The target is a TonB family protein from Citrobacter.

Target sequence, possibly a single domain: MESNQPKLLASAFPTYPYYAVANRIEGFVEVKYDIGSDGRISKVWIMKSEPQHLFDSSVISAMSKWRYEKDKPTRGMTKNIKFKLRHL

Starting nanobody, numbered sequentially along the chain: QVQLQESGGGLVQAGGSLRLSCAASGSIFNIEYMGWYRQAPGKEREFVATISSGGSTNYADSVKGRFTISRDNAKNTVYLQMNSLKPEDTAVYYCAVLKADSRNEVILTFYWGQGTQVTVSS

Folding the sequences together gives this model.
Amino acid sequence: MESNQPKLLASAFPTYPYYAVANRIEGFVEVKYDIGSDGRISKVWIMKSEPQHLFDSSVISAMSKWRYEKDKPTRGMTKNIKFKLRHL
Amino acid sequence: QVQLQESGGGLVQAGGSLRLSCAASGSIFNIEYMGWYRQAPGKEREFVATISSGGSTNYADSVKGRFTISRDNAKNTVYLQMNSLKPEDTAVYYCAVLKADSRNEVILTFYWGQGTQVTVSS
Repeated sequence: MESNQPKLLASAFPTYPYYAVANRIEGFVEVKYDIGSDGRISKVWIMKSEPQHLFDSSVISAMSKWRYEKDKPTRGMTKNIKFKLRHL
Repeated sequence: QVQLQESGGGLVQAGGSLRLSCAASGSIFNIEYMGWYRQAPGKEREFVATISSGGSTNYADSVKGRFTISRDNAKNTVYLQMNSLKPEDTAVYYCAVLKADSRNEVILTFYWGQGTQVTVSS
């Protein structure tokens, strides 16, 4: 069975929200999303986020810049984005 | 691990200028964002400016028009040109980087340095 999932051709990474950096907050966002025939993300669902709402907009903003292969519409893609802080 | 070394801080009179530099070394693959934060005595650390690997910038409202961030990707170095300095700009300035790893899942890891003191006298 051949995979017919589109390849990600261009992406952008979320920024780390300023409030979260200042307050040393780590977290994650789990997303589900659909890819349209134009290679753009057509729908996004926040399946889980911790803390709630804090990282969501940064993730959604980055995803709006993602570009996939055209003419391979796909439903139900998933991704987990983790936000970590390291002291040096 | 990422090591960050700030330089360029010091004492300057109001209206003056300083240029901060920060070099990143060590595991420097996939540094997507570089930037600056600052912390005045008795206050929370606050955002100053960021620059992406592609050159896109963002500034805190309090510094727009006076500060300019730039980066040299070949040297993994970020700069902050600070003009028209005010006593309110007095703070320890921290270099910061955001490293993005995306093998199986996306992991964004934030690092910052030890800081450099900027003191603006009236």

All structures and binding outcomes here are computational predictions, not measurements.

## Trial 1: V106L, F110A

The starting design is the first reference. In its CDR3, Val106 packs against the target's Phe13 and Ile81, and Phe110 against Tyr16, Val21 and Leu85. Both also form backbone hydrogen bonds with the target strand spanning Asn80 to Arg86.

Under V106L and F110A, predicted affinity drops sharply. No reliable complex emerges, so it is unclear which mutation is responsible.

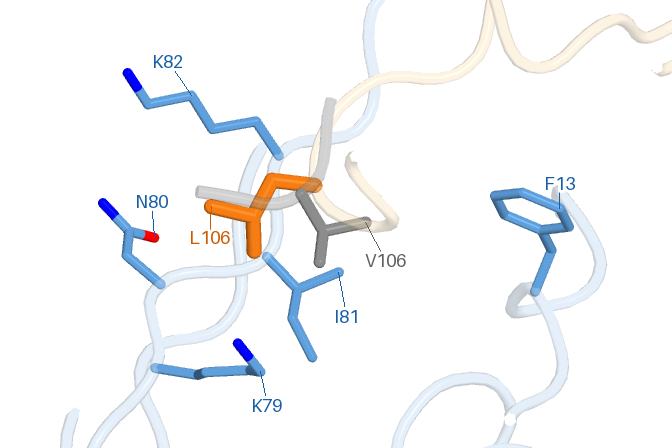
V106L near target Phe13, Ile81 and Lys82, with the old side chain in gray, the new one in orange and target residues in blue. These views use one predicted model apiece and draw its polar contacts as dashes; only those that persist from model to model count as bonds in the text.

## Trial 2: T109Q, Y111D

In the binder's CDR3, Thr109 rests against target Lys84 and Arg86, and Tyr111 against Arg86.

Summary for T109Q and Y111D: a large predicted setback, with no dependable binding geometry. Aspartate might seem a natural partner for arginine, but it gives up the ring's broad packing surface, which may matter more.

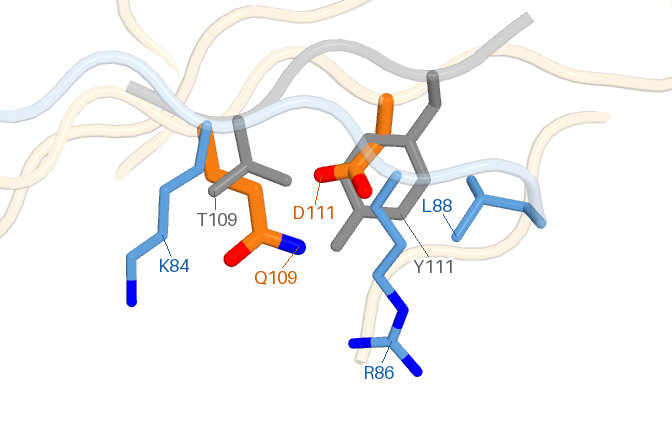
T109Q and Y111D beside target Lys84, Arg86 and Leu88.

## Trial 3: E32T, V106Y, Y111F

The binder's Glu32, in CDR1, lies against target Phe13. Val106 touches Phe13 and Ile81, and Tyr111 touches Arg86.

This variant's affinity is estimated to be far lower than the reference's, and its placement is uncertain. A bulky tyrosine could crowd the strand pairing at 106, though the other mutations may contribute.

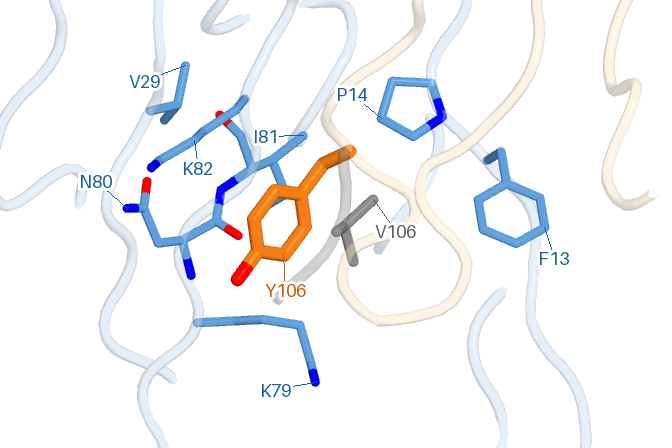
V106Y laid onto the reference pose, near target Phe13, Pro14 and Ile81.

## Trial 4: S102V, E105K, T109Q

Within CDR3, Ser102 only grazes target Phe13, while Thr109 contacts Lys84 and Arg86. Glu105 hydrogen-bonds to the target's Asn80 and forms a salt bridge with Lys82.

With these mutations, predicted binding weakens greatly, and no convincing complex forms. Charge reversal is a plausible cause, since the binder's Lys105 would face another lysine.

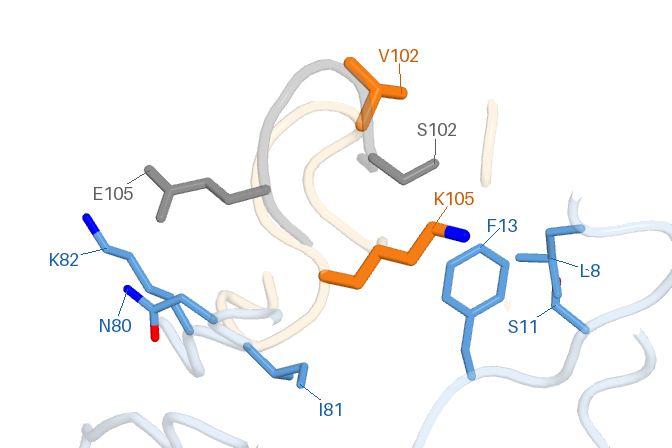
E105K and S102V laid onto the reference pose, near target Phe13, Asn80 and Lys82.

## Trial 5: Y33F, L108Q

Tyr33 in CDR1 hydrogen-bonds to the backbone of target Phe13 and leans on Thr15. Leu108 in CDR3 sits among the target's Phe13, Pro14, Ile81 and Phe83, pairing its backbone with Lys82 and Lys84.

Under Y33F and L108Q, computed affinity falls steeply, and the binder has no trustworthy pose. A polar amide is probably a poor fit for the hydrophobic pocket around 108.

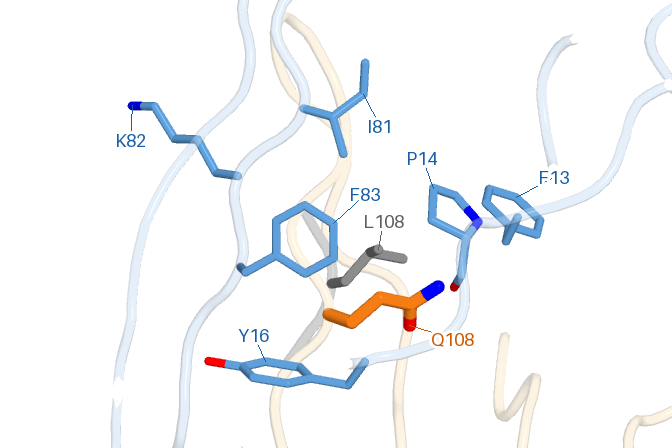
L108Q laid onto the reference pose, among target Phe13, Pro14, Ile81 and Phe83.

## Trial 6: N58F, S102D

Asn58 in CDR2 hydrogen-bonds to target Tyr18, and Ser102 brushes Phe13.

Summary for N58F and S102D: a neutral change in the prediction, so the starting design remains the reference. Phe58 packs against Tyr18, and Asp102 stays marginal. The binder shifts: its Tyr33 now bonds to the backbone of target Tyr16 and Tyr18 instead of Phe13, while Glu32 and Ala100 leave Phe13. Gains and losses appear to cancel.

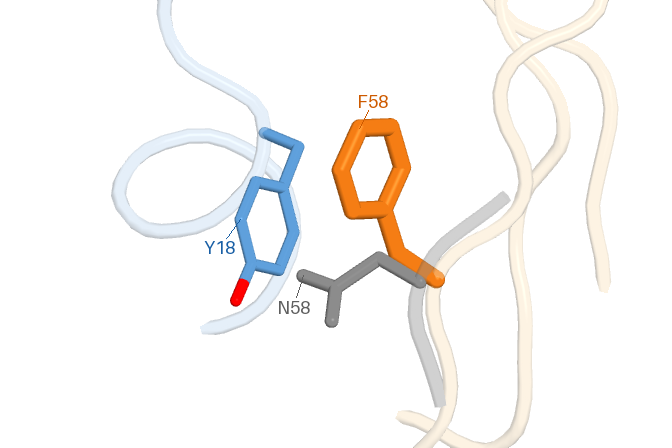
N58F beside target Tyr18, with the old binder laid onto the new pose.

## Trial 7: Y33F, S102I

The binder's Tyr33 contacts target Thr15 and the backbone of Phe13, a residue that Ser102 just reaches.

The variant's affinity is estimated to be far below the reference's, with no credible complex. Phenylalanine lacks tyrosine's hydrogen-bonding hydroxyl and isoleucine adds bulk to CDR3, but neither effect is tested alone.

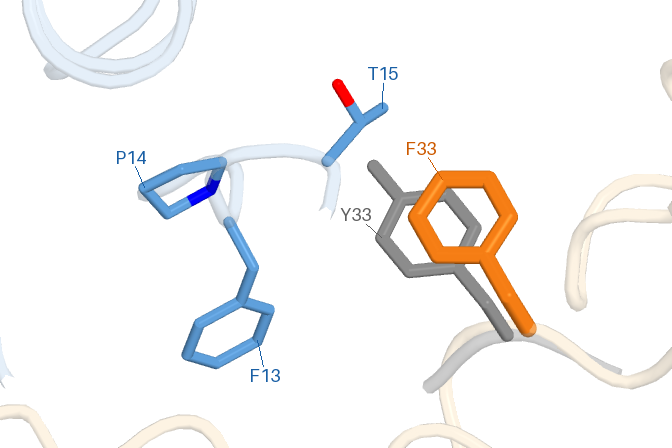
Y33F near target Phe13, Pro14 and Thr15.

## Trial 8: Y33D, L108I, F110A

The binder's Tyr33 bonds to the target's Phe13 backbone, Leu108 fills the pocket beside Phe13 and Phe83, and Phe110 covers Tyr16, Val21 and Leu85.

With Y33D, L108I and F110A, predicted binding improves, and this variant becomes the reference. Asp33 retains only a glancing contact with Thr15. Ile108 stays in the pocket, trading Ile81 for Tyr16, and Ala110 lets go of Val21. Both keep their backbone bonds. The binder's Tyr37 gains packing on target Ala22, as do Thr50 and Asn58 on Tyr18.

Smaller side chains may let the binder settle closer to the target's helix. Evidently neither Tyr33's hydrogen bond nor Phe110's ring is indispensable in this combination.

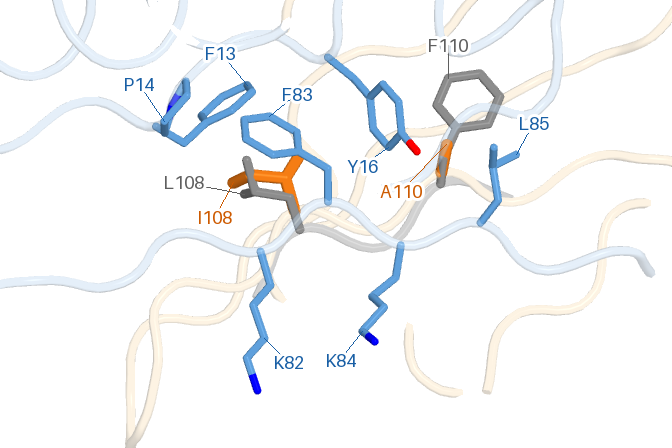
L108I and F110A among target Phe13, Tyr16, Phe83 and Leu85.

## Trial 9: E32W, Y111E

The binder's Glu32 touches target Phe13, and Tyr111 lies along Arg86.

Under E32W and Y111E, modelled affinity moves far downward. Trp32 still meets Phe13, and Glu111 contacts Arg86 and His87 without forming a salt bridge. The binder's Tyr37 and Thr50 lose packing on the helix at Tyr18 and Ala22, which suggests that the interface has loosened there.

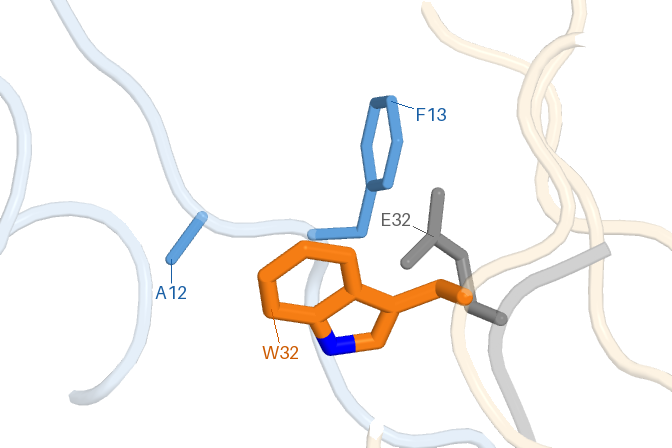
E32W beside target Ala12 and Phe13.

## Trial 10: A100Y, E105M

In CDR3, Ala100 packs against target Phe13, and Glu105 forms its salt bridge with Lys82.

Summary for A100Y and E105M: a major predicted setback. Tyr100 keeps the Phe13 contact, and Met105 touches Lys82 but cannot pair with its charge. The binder's Ile107 also comes off Lys82, and Ile108 off Phe13. The missing salt bridge and the added bulk at 100 could both unsettle the loop.

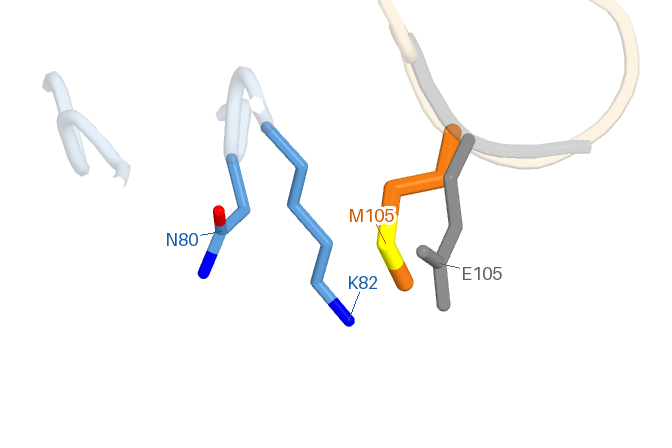
E105M beside target Asn80 and Lys82.

## Trial 11: E105K, I108S, Y111F

The binder's Glu105 pairs with target Lys82, Ile108 nestles among Phe13, Pro14, Tyr16 and Phe83, and Tyr111 contacts Arg86.

The affinity of this variant is estimated to be much lower than the reference's, and no reliable pose is found. Lysine probably repels Lys82, while a small polar serine would leave the pocket underfilled.

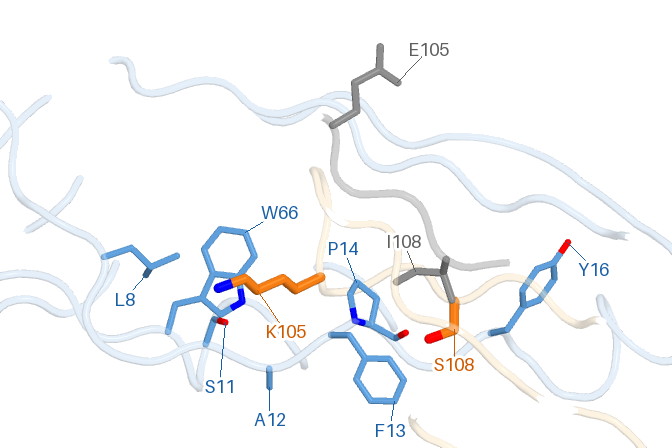
I108S and E105K laid onto the reference pose, with target Phe13, Pro14, Tyr16 and Trp66.

## Trial 12: D33N, V106M

The binder's Asp33 skims target Thr15. Val106 now packs on Ile81 and pairs its backbone with Lys82.

With D33N and V106M, predicted binding weakens. Asn33 makes no lasting contact, while Met106 extends to Phe13, Pro14 and Trp66 and adds a backbone bond to Asn80. However, the binder's Ile108 loses Phe13 and Ala110 loses Leu85. The longer side chain may win its contacts at its neighbors' expense.

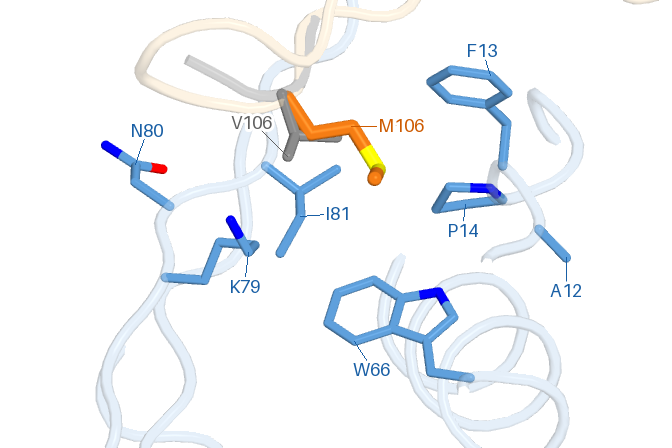
V106M near target Phe13, Pro14, Trp66 and Ile81.

## Trial 13: I107W, A110Y

In CDR3, Ile107 lies across target Lys82 and Lys84. Ala110 touches Tyr16 and Leu85, with backbone bonds to Lys84 and Arg86.

Under I107W and A110Y, expected affinity declines sharply, leaving no well-defined complex. Either large ring could obstruct strand pairing, although the starting design did accommodate phenylalanine at 110.

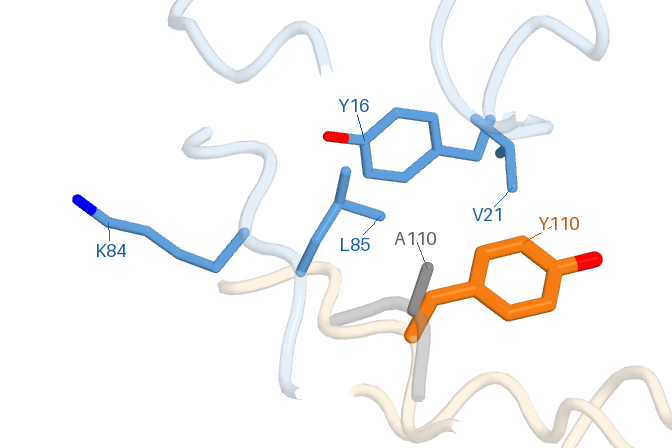
A110Y near target Tyr16, Val21 and Leu85.

## Trial 14: E32L, N58D

The binder's Glu32 rests on target Phe13, and Asn58 both packs against and hydrogen-bonds to Tyr18.

Summary for E32L and N58D: a predicted improvement, and both mutations pass into the new reference. Leu32 and Asp58 keep the same partners, so the contacts alone do not explain the gain. Leucine may suit an aromatic ring better than glutamate does, and aspartate may accept a stronger hydrogen bond from tyrosine.

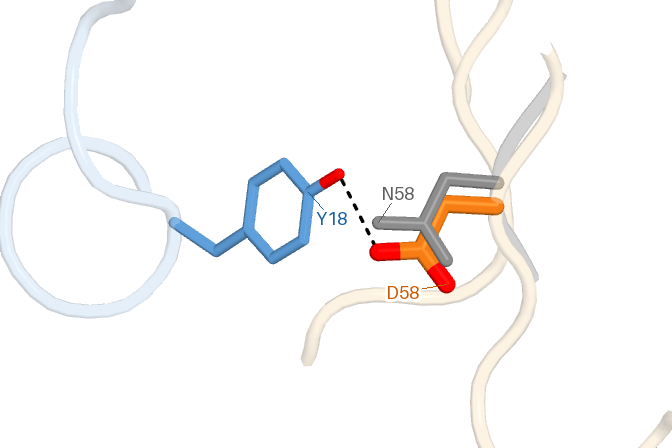
N58D beside target Tyr18.

## Trial 15: L98K, A100D

In CDR3, Leu98 packs against target Tyr16 and Ala100 against Phe13.

This variant's affinity is estimated to be far below that of the reference. Lys98 touches Val21 instead of Tyr16, and Asp100 has no stable partner. The binder's Leu4, Ile107 and Ala110 also lose target Leu88, Lys82 and Leu85, respectively. Charged groups probably fit poorly against this aromatic surface.

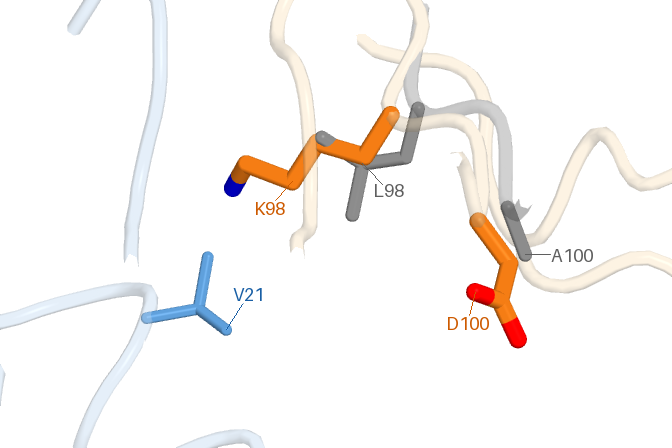
L98K and A100D with target Val21, the old binder laid onto the new pose.

## Trial 16: L32R, T109F, A110P

The binder's Leu32 contacts target Phe13, Thr109 contacts Lys84, and Ala110 pairs its backbone with Lys84 and Arg86.

With these mutations, predicted binding weakens drastically, and the pose cannot be trusted. Proline is a likely contributor, because it lacks the backbone NH used in strand pairing.

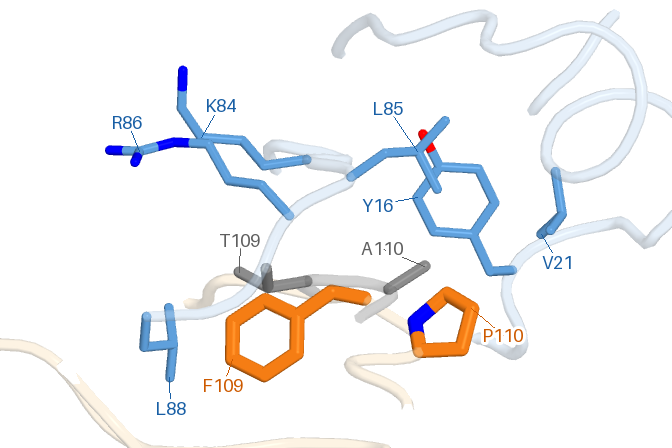
A110P and T109F near target Tyr16, Lys84, Leu85 and Arg86.

## Trial 17: N30I, I107W, I108F

Asn30 in CDR1 is at the fringe of target Phe13. The binder's Ile107 spans Lys82 and Lys84, and Ile108 contacts Phe13, Pro14 and Phe83.

Under N30I, I107W and I108F, computed affinity falls a long way, with no dependable complex. Phenylalanine may be too large for the pocket, and I107W, shared with trial 13, is also suspect.

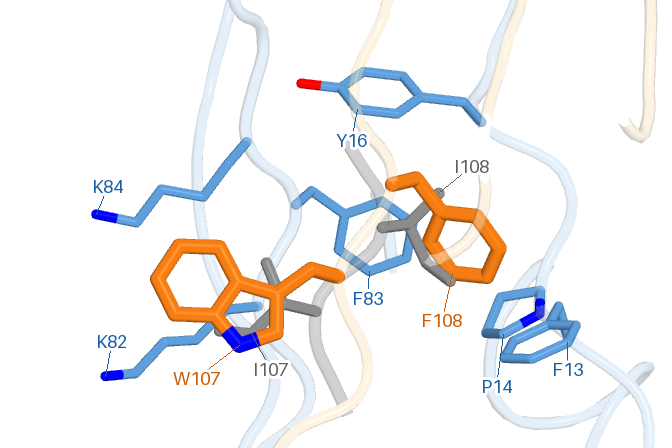
I108F and I107W near target Phe13, Lys82, Phe83 and Lys84.

## Trial 18: L98F, R103G

In CDR3, Leu98 contacts target Tyr16, while Arg103 has no consistent partner.

Summary for L98F and R103G: a predicted improvement, making this variant the reference. Phe98 covers both Tyr16 and Val21, and Gly103 just reaches Lys79. The binder's Glu105 and Val106 gain packing on Asn80 and Lys79, respectively, while Ser102 leaves Phe13 and Ile107 leaves Lys82. The ring may fill the hydrophobic patch better, and glycine may relax the loop while removing a positive charge near target lysines.

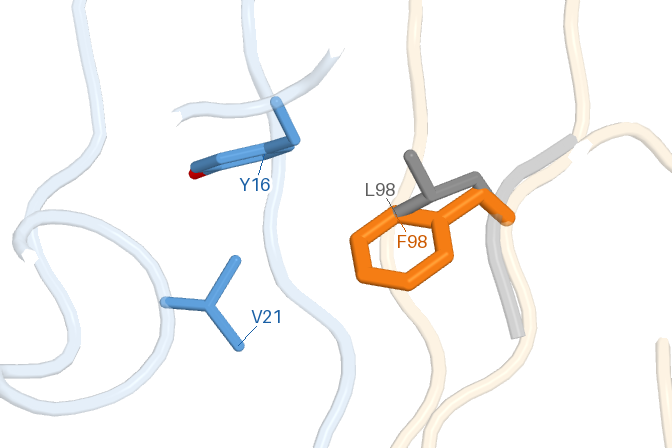
L98F beside target Tyr16 and Val21.

## Trial 19: E105T, I108E

The binder's Glu105 packs on target Asn80 and forms a salt bridge with Lys82. Ile108 sits among Phe13, Pro14, Tyr16 and Phe83.

The variant's affinity is estimated to be much lower than the reference's. Thr105 keeps the packing but loses the salt bridge. Glu108 retains its backbone bonds, yet of the pocket residues it touches only Phe83. Strand pairing apparently cannot make up for these side-chain losses.

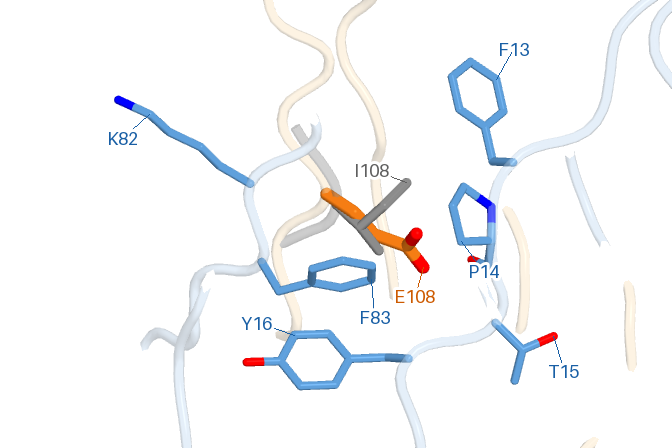
I108E among target Phe13, Pro14, Tyr16 and Phe83.

## What the predictions favor

The best design comes from trial 18 and carries E32L, Y33D, N58D, L98F, R103G, L108I and F110A. It is predicted to bind far better than the starting design, with a confidently modelled interface.

Final sequence: QVQLQESGGGLVQAGGSLRLSCAASGSIFNILDMGWYRQAPGKEREFVATISSGGSTDYADSVKGRFTISRDNAKNTVYLQMNSLKPEDTAVYYCAVFKADSGNEVIITAYWGQGTQVTVSS

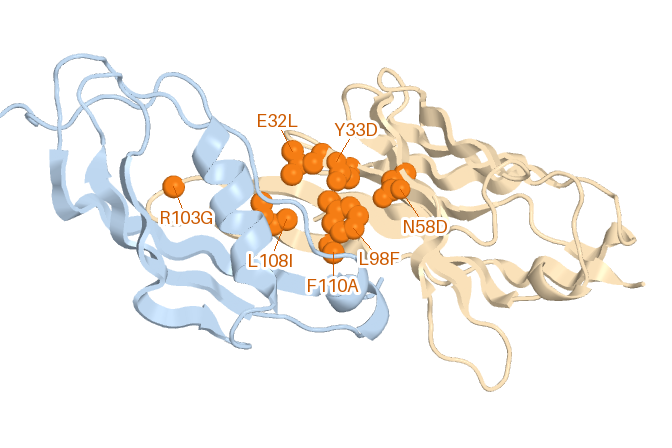
The final complex, with the target in pale blue, the binder in pale orange and side chains that differ from the start as orange spheres.

Mutations always came in groups, so preferences at individual positions are inferences. The predictions favor a CDR3 that runs along the target's strand, with backbone bonds from binder positions 106, 108 and 110 to target Asn80, Lys82, Lys84 and Arg86. Compact nonpolar side chains suit these positions: valine at 106, isoleucine at 108 in the pocket of Phe13, Pro14, Tyr16 and Phe83, and alanine at 110. Glutamate at 105 supplies the salt bridge to Lys82, and every variant replacing it fares much worse. The same holds for Ile107 and Thr109, which lie against Lys84, and for Tyr111 against Arg86.

Beyond the strand, the models favor binder Leu32 and Ala100 against target Phe13, Phe98 over Tyr16 and Val21, and Asp58 as a hydrogen-bond partner for Tyr18. The binder's framework residues Tyr37, Phe47 and Trp112 cover the target's helix.

The changes to avoid, on these predictions, are larger side chains at 106, polar or aromatic ones at 108, proline in the paired strand, charges at 98 and 100, and loss of the negative charge at 105.